# Changes to a nanobody directed at a strand surface of FliK

The nanobody covered a patch of β-strands on the flagellar hook-length control protein FliK from an unclassified Desulfosporosinus. This surface offered exposed backbone groups, a run of mostly hydrophobic side chains and a few charged residues. All structures and effects on binding were computed, not measured.

Target sequence: MAFLTTGLIDNTPVLGVRPSATFQIRISNDDLVIPGTVEITGIRLIGDTLRDTYVLELFAIPANTAVVRNYTADFDAFEFQFITAGTIEISAWGKDAAGNLVAAQRVLAEELNPIV

Starting nanobody: QVQLVESGGGSVQAGGSLRLSCVASGDISSDYAVGWFRQAPGKEREGVAALNNASDLKYYADSVKGRFTVSLDNAKNTVYLQMNSLKPEDTALYYCAASRGVFFVSLFTDFYEYWGQGTQVTVSA

Computed backbone of the complex, before any changes:
């Protein structure tokens, strides 16, 4: 079981446009036999200071399977936290309104920080 | 299209138990996430417990873990919320909700597309 976070991700508008419209989370279960689970908590800032939870979901991830989730990122900042069981890898990218990847808002599995 | 009807609400003293029922008009045993939500006066509706039978998932809000249990009776097409060790802060209007989903459950209201009308639970000190 692991407890991981992206930390707060800045999505402040640039010339009136947010870099990311959505945040795409990719979840992979690398075990060939044993299913895993992922609990996802999405947090946004309201008024640049108040933390507000806007995503609370739990997924069963079958063995040797990947799942994709897309969440709105229409906030000045947001953070995703994960509680995992099994051999689970997570990465995520911001995506702009046209669906292009936003490289500046990439979170690879190695970049997720453990929460004590 | 799914219709949901809650029942089983009522008044109970703190420490007591109640079991809520949510009867669905269609088969919810496959491809549906079903959740229980509650709304106290002046507060936003919040997720309490949810299940997805196809994926064998059950998910509980921290405030009710160990006290509430969600379950499904396939034969009756009914989802139950067993509420034990009730506290005054559990007082709320309780709603059943459902949406299609294969491998997940959510405690977030925006996920759910079908809602019941609610059943009142009142817990006195």
């Amino acid at each position: 079981m692991a407890f991981l976070t992206t930390g707060l991700i800045d999505n402040t508008p640039v010339l009136g446009v947010r870099p990311s419209a959505t945040f795409q989370i990719r979840i992979s279960n690398d075990d060939l036999v044993i299913p895993g689970t992922v609990e996802i908590t999405g947090i946004r800032l309201i008024g640049d200071t108040l933390r507000d939870t806007y995503v609370l979901e739990l997924f069963a991830i079958p063995a040797n399977t990947a799942v994709v989730r897309n969440y709105t990122a229409d906030f000045d900042a947001f953070e995703f936290q994960f509680i995992t069981a099994g051999t689970i890898e997570i990465s995520a990218w911001g995506k702009d309104a046209a669906g292009n990847l936003v490289a500046a808002q990439r979170v690879l599995a190695e970049e997720l920080n453990p929460i004590v | 299209q799914v219709q949901l009807v809650e029942s089983g609400g009522g008044s109970v003293q703190a420490g007591g138990s109640l079991r809520l029922s949510c009867v669905a008009s269609g088969d919810i045993s496959s491809d549906y996430a079903v959740g229980w939500f509650r709304q106290a006066p002046g507060k936003e509706r919040e997720g309490v417990a949810a299940l997805n039978n196809a994926s064998d998932l059950k998910y509980y809000a921290d405030s009710v873990k160990g006290r509430f249990t969600v379950s499904l009776d396939n034969a009756k097409n009914t989802v139950y919320l067993q509420m034990n060790s009730l506290k005054p802060e559990d007082t709320a209007l309780y709603y059943c909700a459902a949406s299609r989903g294969v491998f997940f459950v959510s405690l977030f209201t925006d996920f759910y597309e079908y809602w019941g009308q609610g059943t009142q639970v009142t817990v006195s000190a």

Residues were numbered sequentially along each chain, not by an antibody scheme. In the starting model, binder CDR3 residues F103, V105 and L107 made backbone hydrogen bonds with target A60, L58 and L56, respectively, much like an added strand. Binder L57 and Y59, in CDR2, rested against the same stretch. Each step began from the baseline, the best design up to that point.

## Step 1: V105R+F111I

The V105R+F111I variant was predicted to be a weaker binder than the baseline. Binder V105 had lain against target L58, while binder F111 only grazed target E57. The variant could not be placed reliably, so its contacts were unknown. A long, charged arginine may have suited the leucine surface poorly, although its effect was not isolated. Neither change was kept.

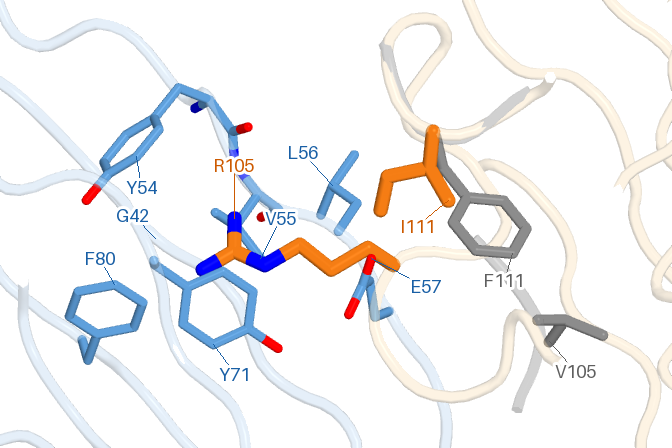
V105R+F111I laid onto the baseline pose near target Y54, L56 and E57, with old side chains gray, new ones orange and target residues blue. Here and below, any dashes link polar atoms that lie close in one sampled model; a bond that most other predictions lack is treated as absent in the text.

## Step 2: L57Y+Y59F+S106G

For the L57Y+Y59F+S106G variant, the computed strength of binding shrank. Binder L57 had covered target L58, F59 and A60, while binder Y59 and S106 had hydrogen-bonded to target E39 and the L56 backbone, respectively. No dependable pose emerged, but removing both hydroxyls and enlarging the leucine were plausible costs. The baseline stood.

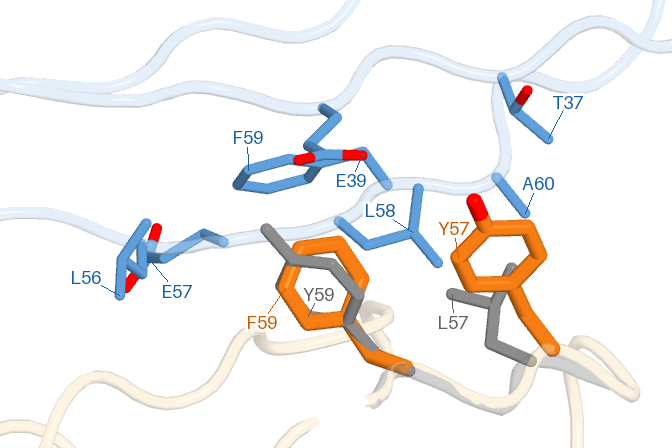
L57Y+Y59F superimposed on the baseline pose beside target E39, L58, F59 and A60.

## Step 3: F108Y

F108Y in the binder was expected to raise affinity for the target. Phenylalanine had contacted target Y54, whereas tyrosine also reached target V55, E57 and Y71 and hydrogen-bonded to the T72 backbone. Elsewhere, binder E44 gained a salt bridge with target R44, and binder S106 lost its bond to the target L56 backbone. The broader contact and new polar interactions probably outweighed that loss. F108Y entered the baseline.

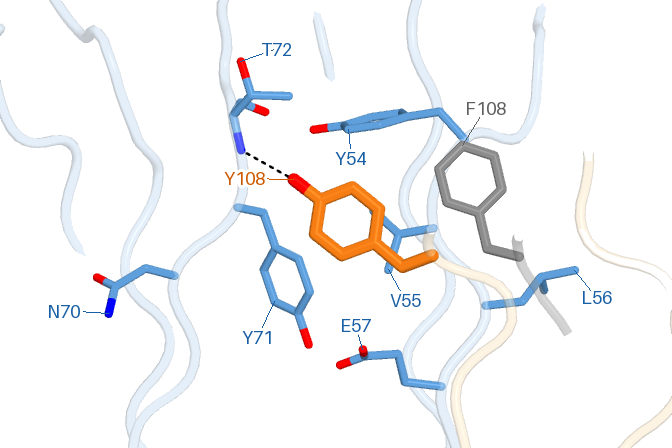
F108Y among target Y54, V55, E57, Y71 and T72.

## Step 4: F104T+E113D

F104T+E113D was evaluated for its effect on binding, and the prediction was favorable. Binder T104 retained the phenylalanine's contact with target F59 and added a hydrogen bond to target R69, consistent with threonine's methyl and hydroxyl groups. Binder position 113 had no persistent contact before or after. F104T was therefore the likelier contributor, though it was not tested alone. Both changes were carried forward.

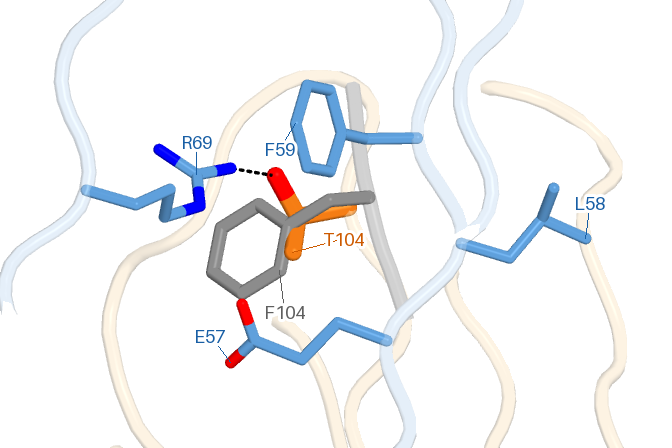
F104T beside target F59 and R69.

## Step 5: T104G

The T104G variant, built from the baseline, was modelled as neither stronger nor weaker. Glycine lost the bond to target R69 and only brushed target L58 and F59, and the salt bridge from binder E44 disappeared. Among other shifts, binder L57 settled against target L58 and A60, and binder F111 against target F59. The R69 bond thus seemed dispensable, or else was compensated. T104 was retained.

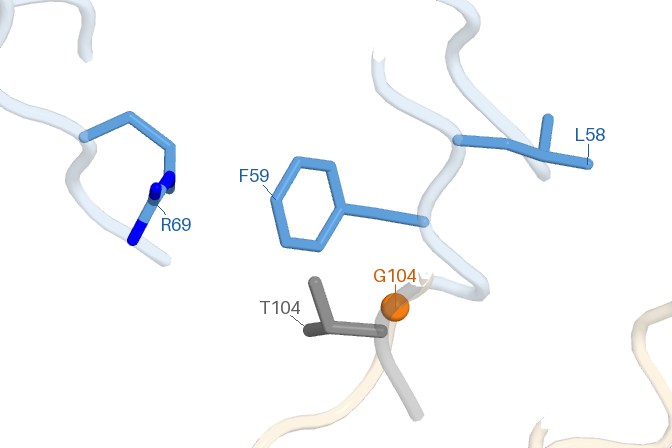
T104G near target L58, F59 and R69.

## Step 6: L57S+S106A+F111W

For the L57S+S106A+F111W variant, predicted binding deteriorated sharply. Binder S106 had been hydrogen-bonded to target E57 in this baseline, while binder L57 and F111 made only glancing contacts. Alanine could not supply that bond and tryptophan added bulk, but without a reliable pose the cause remained uncertain. The changes were dropped.

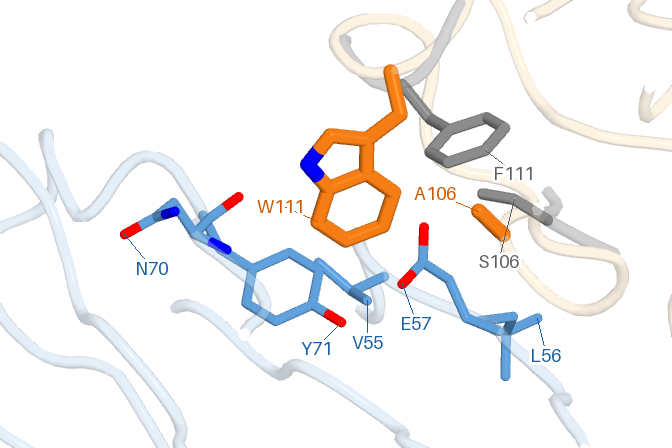
S106A+F111W laid onto the baseline pose near target V55, L56, E57 and Y71.

## Step 7: L57E+S106T

The L57E+S106T variant was predicted to be a much weaker binder than the baseline. It yielded no trustworthy pose. Glutamate at binder position 57 would have brought a charge near the nonpolar target residues L58, F59 and A60, and threonine's branch might have disturbed the bond from binder position 106 to target E57. Neither change was adopted.

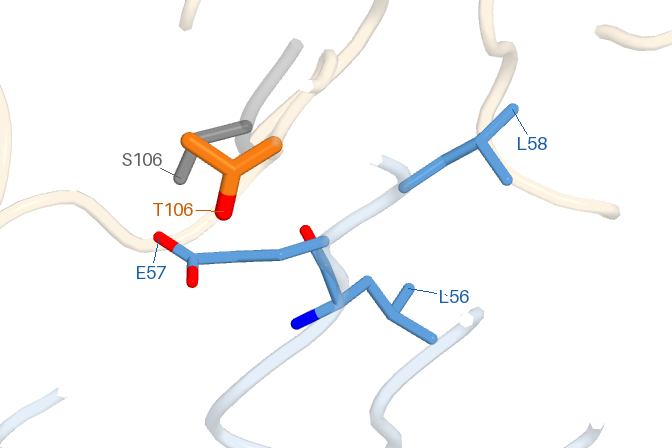
S106T superimposed on the baseline pose beside target L56, E57 and L58.

## Step 8: D110L

For the D110L variant, the modelled strength of binding fell. Binder D110 had scarcely reached target T72, whereas leucine lay against it. This added contact did not explain the decline, and aspartate stayed.

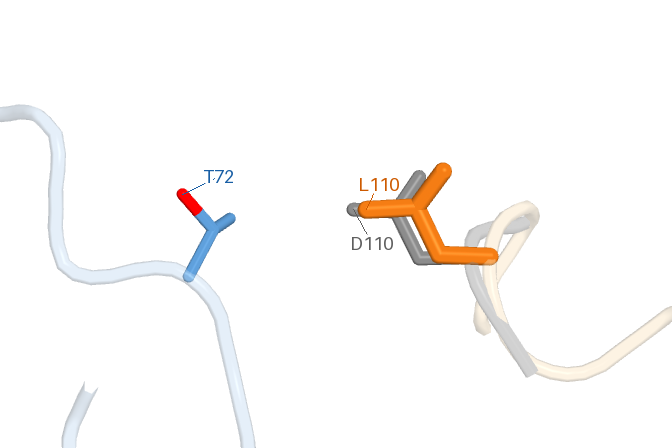
D110L next to target T72.

## Step 9: Y59N+F103I+F111Y

Y59N+F103I+F111Y was expected to lower affinity greatly. Binder Y59 had bonded to target E39 and spread across target L56, E57 and L58. Binder F103 had paired with target A60 and touched P62, while binder F111 was peripheral. Asparagine probably lacked the tyrosine's reach, but the variant could not be placed with confidence and the three effects were inseparable. The baseline was unchanged.

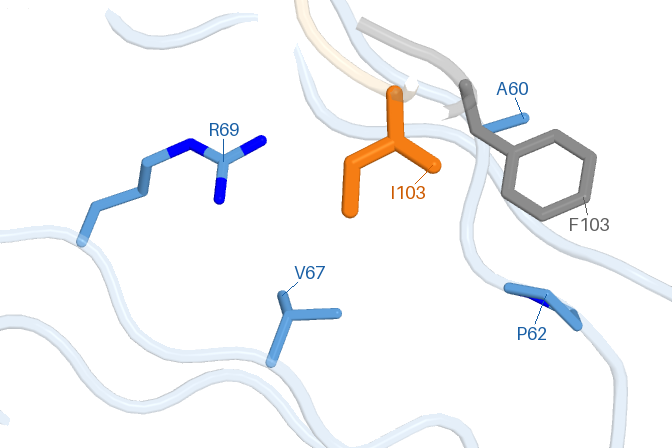
F103I laid onto the baseline pose near target A60, P62, V67 and R69.

## Step 10: N52A+S55A+Y108L

N52A+S55A+Y108L was evaluated for binding, and the computed call was favorable. Binder L108 gave up the tyrosine's contacts with target E57, Y71 and T72 and lay along target Y54, V55 and L56, a hydrophobic run that plausibly suited leucine. Binder A55 lightly touched target A60, and position 52 remained without lasting contact. Binder L57 and T104 gained packing, while binder E44 lost its salt bridge and S106 its bond to target E57. No single change could be credited, and all three joined the baseline.

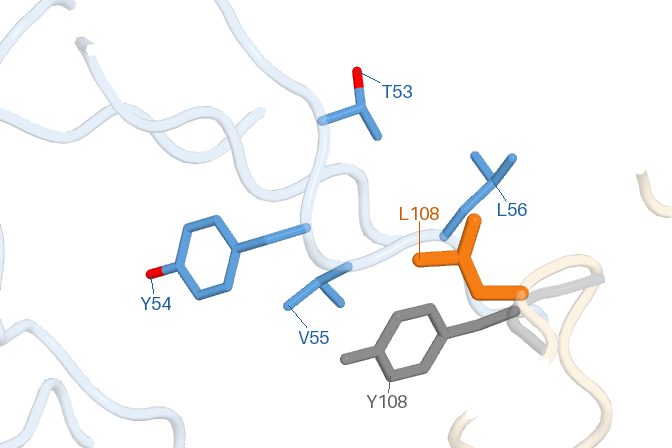
Y108L beside target T53, Y54, V55 and L56, with the old binder laid onto the new pose.

## Step 11: S99E+F103D

Built from that baseline, the S99E+F103D variant was predicted to be the stronger binder. Binder D103 preserved the backbone bond with target A60, and position 99 made no stable contact in either form. Binder T104 regained its bond to target R69, which had lapsed in the baseline. Added negative charge may have complemented that arginine, but no salt bridge appeared. Both changes were kept.

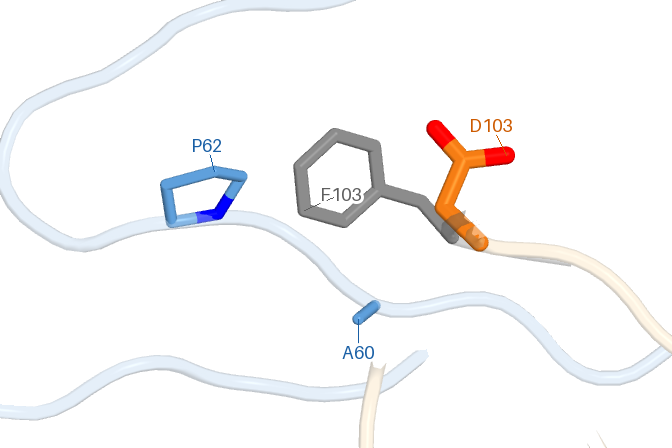
F103D beside target A60 and P62.

## Step 12: D103G+S106N+L108M

For the D103G+S106N+L108M variant, binding was predicted to deteriorate. Binder G103 lost the backbone bond to target A60, and binder N106 bonded to target E57 instead of the L56 backbone. Binder M108 additionally reached target T53, but binder L57 and T104 lost packing. Glycine's flexibility may have loosened the end of the paired strand. The variant was set aside.

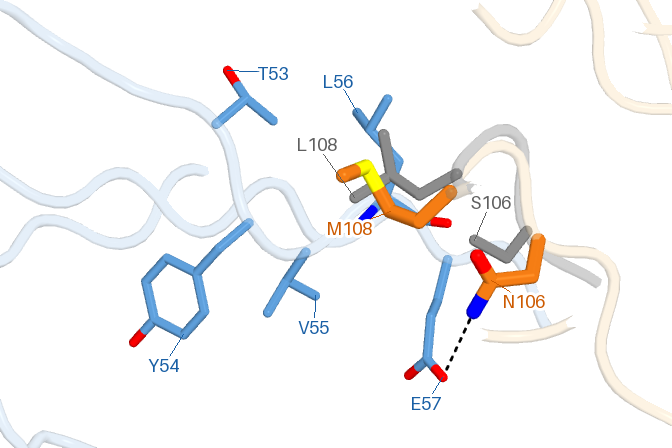
S106N+L108M along target residues T53 to E57.

## Step 13: V105I+S106R

The V105I+S106R variant was modelled as a far weaker binder than the baseline. Binder I105 kept valine's contacts with target L58. Binder R106 exchanged the bond to the target L56 backbone for a salt bridge with target E57, but also approached the positively charged target R69. Binder Y59 lost its bond to target E39 and its packing against L56 and E57. Repulsion and crowding plausibly outweighed the salt bridge, and the baseline stood.

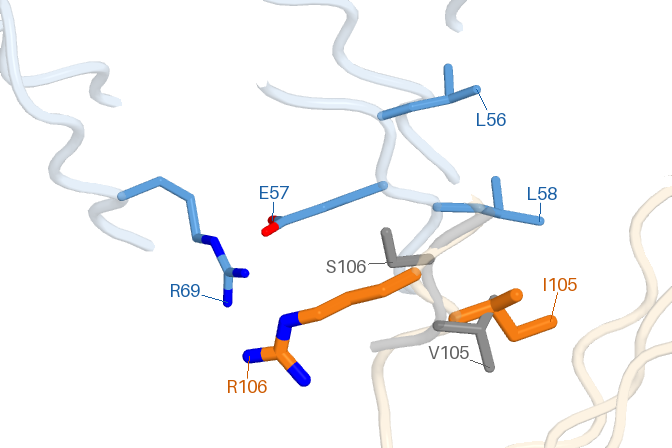
V105I+S106R near target L56, E57, L58 and R69.

## Step 14: K58V

For the K58V variant, the predicted strength of binding persisted at about the baseline level. Both side chains merely skimmed target L58, suggesting that this binder position contributed little. Lysine was retained.

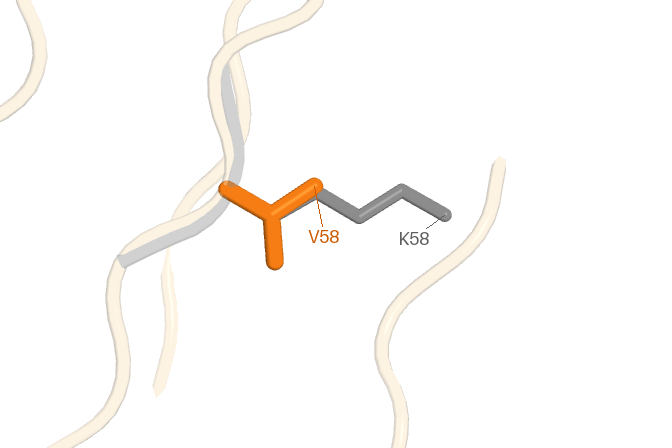
K58V in the binder, with no target residue close enough to be drawn.

## Step 15: L57I+Y59F+L108F

L57I+Y59F+L108F was expected to lower affinity for the target. Binder I57 no longer reached target A60, and binder F59 kept the tyrosine's packing but lost the hydrogen bond to target E39. Binder F108 added contact with target T53, which apparently did not offset these losses. The changes were not carried forward.

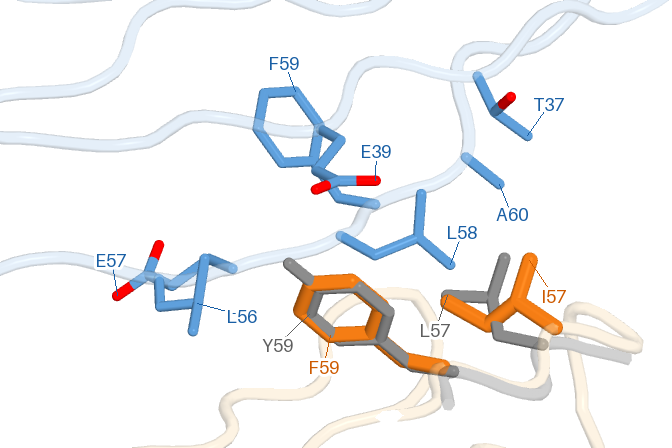
L57I+Y59F beside target E39, L58, F59 and A60.

## The resulting design and the target's preferences

The best design was the baseline set in step 11, which differed from the start by N52A+S55A+S99E+F103D+F104T+F108L+E113D. Its predicted binding was far better than that of the starting nanobody, and its interface was modelled with confidence.

Final nanobody: QVQLVESGGGSVQAGGSLRLSCVASGDISSDYAVGWFRQAPGKEREGVAALANAADLKYYADSVKGRFTVSLDNAKNTVYLQMNSLKPEDTALYYCAAERGVDTVSLLTDFYDYWGQGTQVTVSA

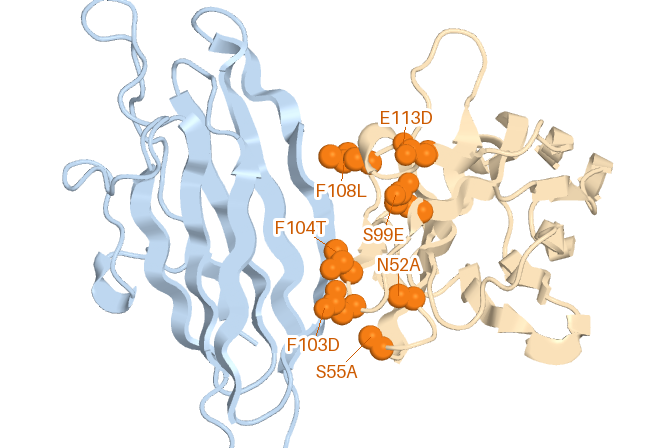
The whole final complex, with the target pale blue, the binder pale orange and side chains that differ from the start as orange spheres.

The predictions favored a CDR3 whose backbone at positions 103, 105 and 107 paired with target A60, L58 and L56. Aliphatic side chains at binder 105, 107 and 108 covered the target's hydrophobic run. Aromatic rings were unnecessary at binder 103 and 104, where aspartate and threonine served, and glycine did about as well as threonine at 104. In CDR2, the models preferred leucine at binder 57, over target L58 to A60, and tyrosine at binder 59, combining ring packing with a hydrogen bond to target E39. Small, polar serine was preferred at binder 106.

Every variant that replaced binder L57, Y59 or S106 was predicted to bind more weakly, although each carried other changes too. With the same caveat, the predictions argued against arginine at binder 105 or 106 and glycine at 103. Leucine at binder 110 was disfavored on its own. Overall, they favored keeping the strand pairing and its CDR2 support intact over adding contacts at their expense.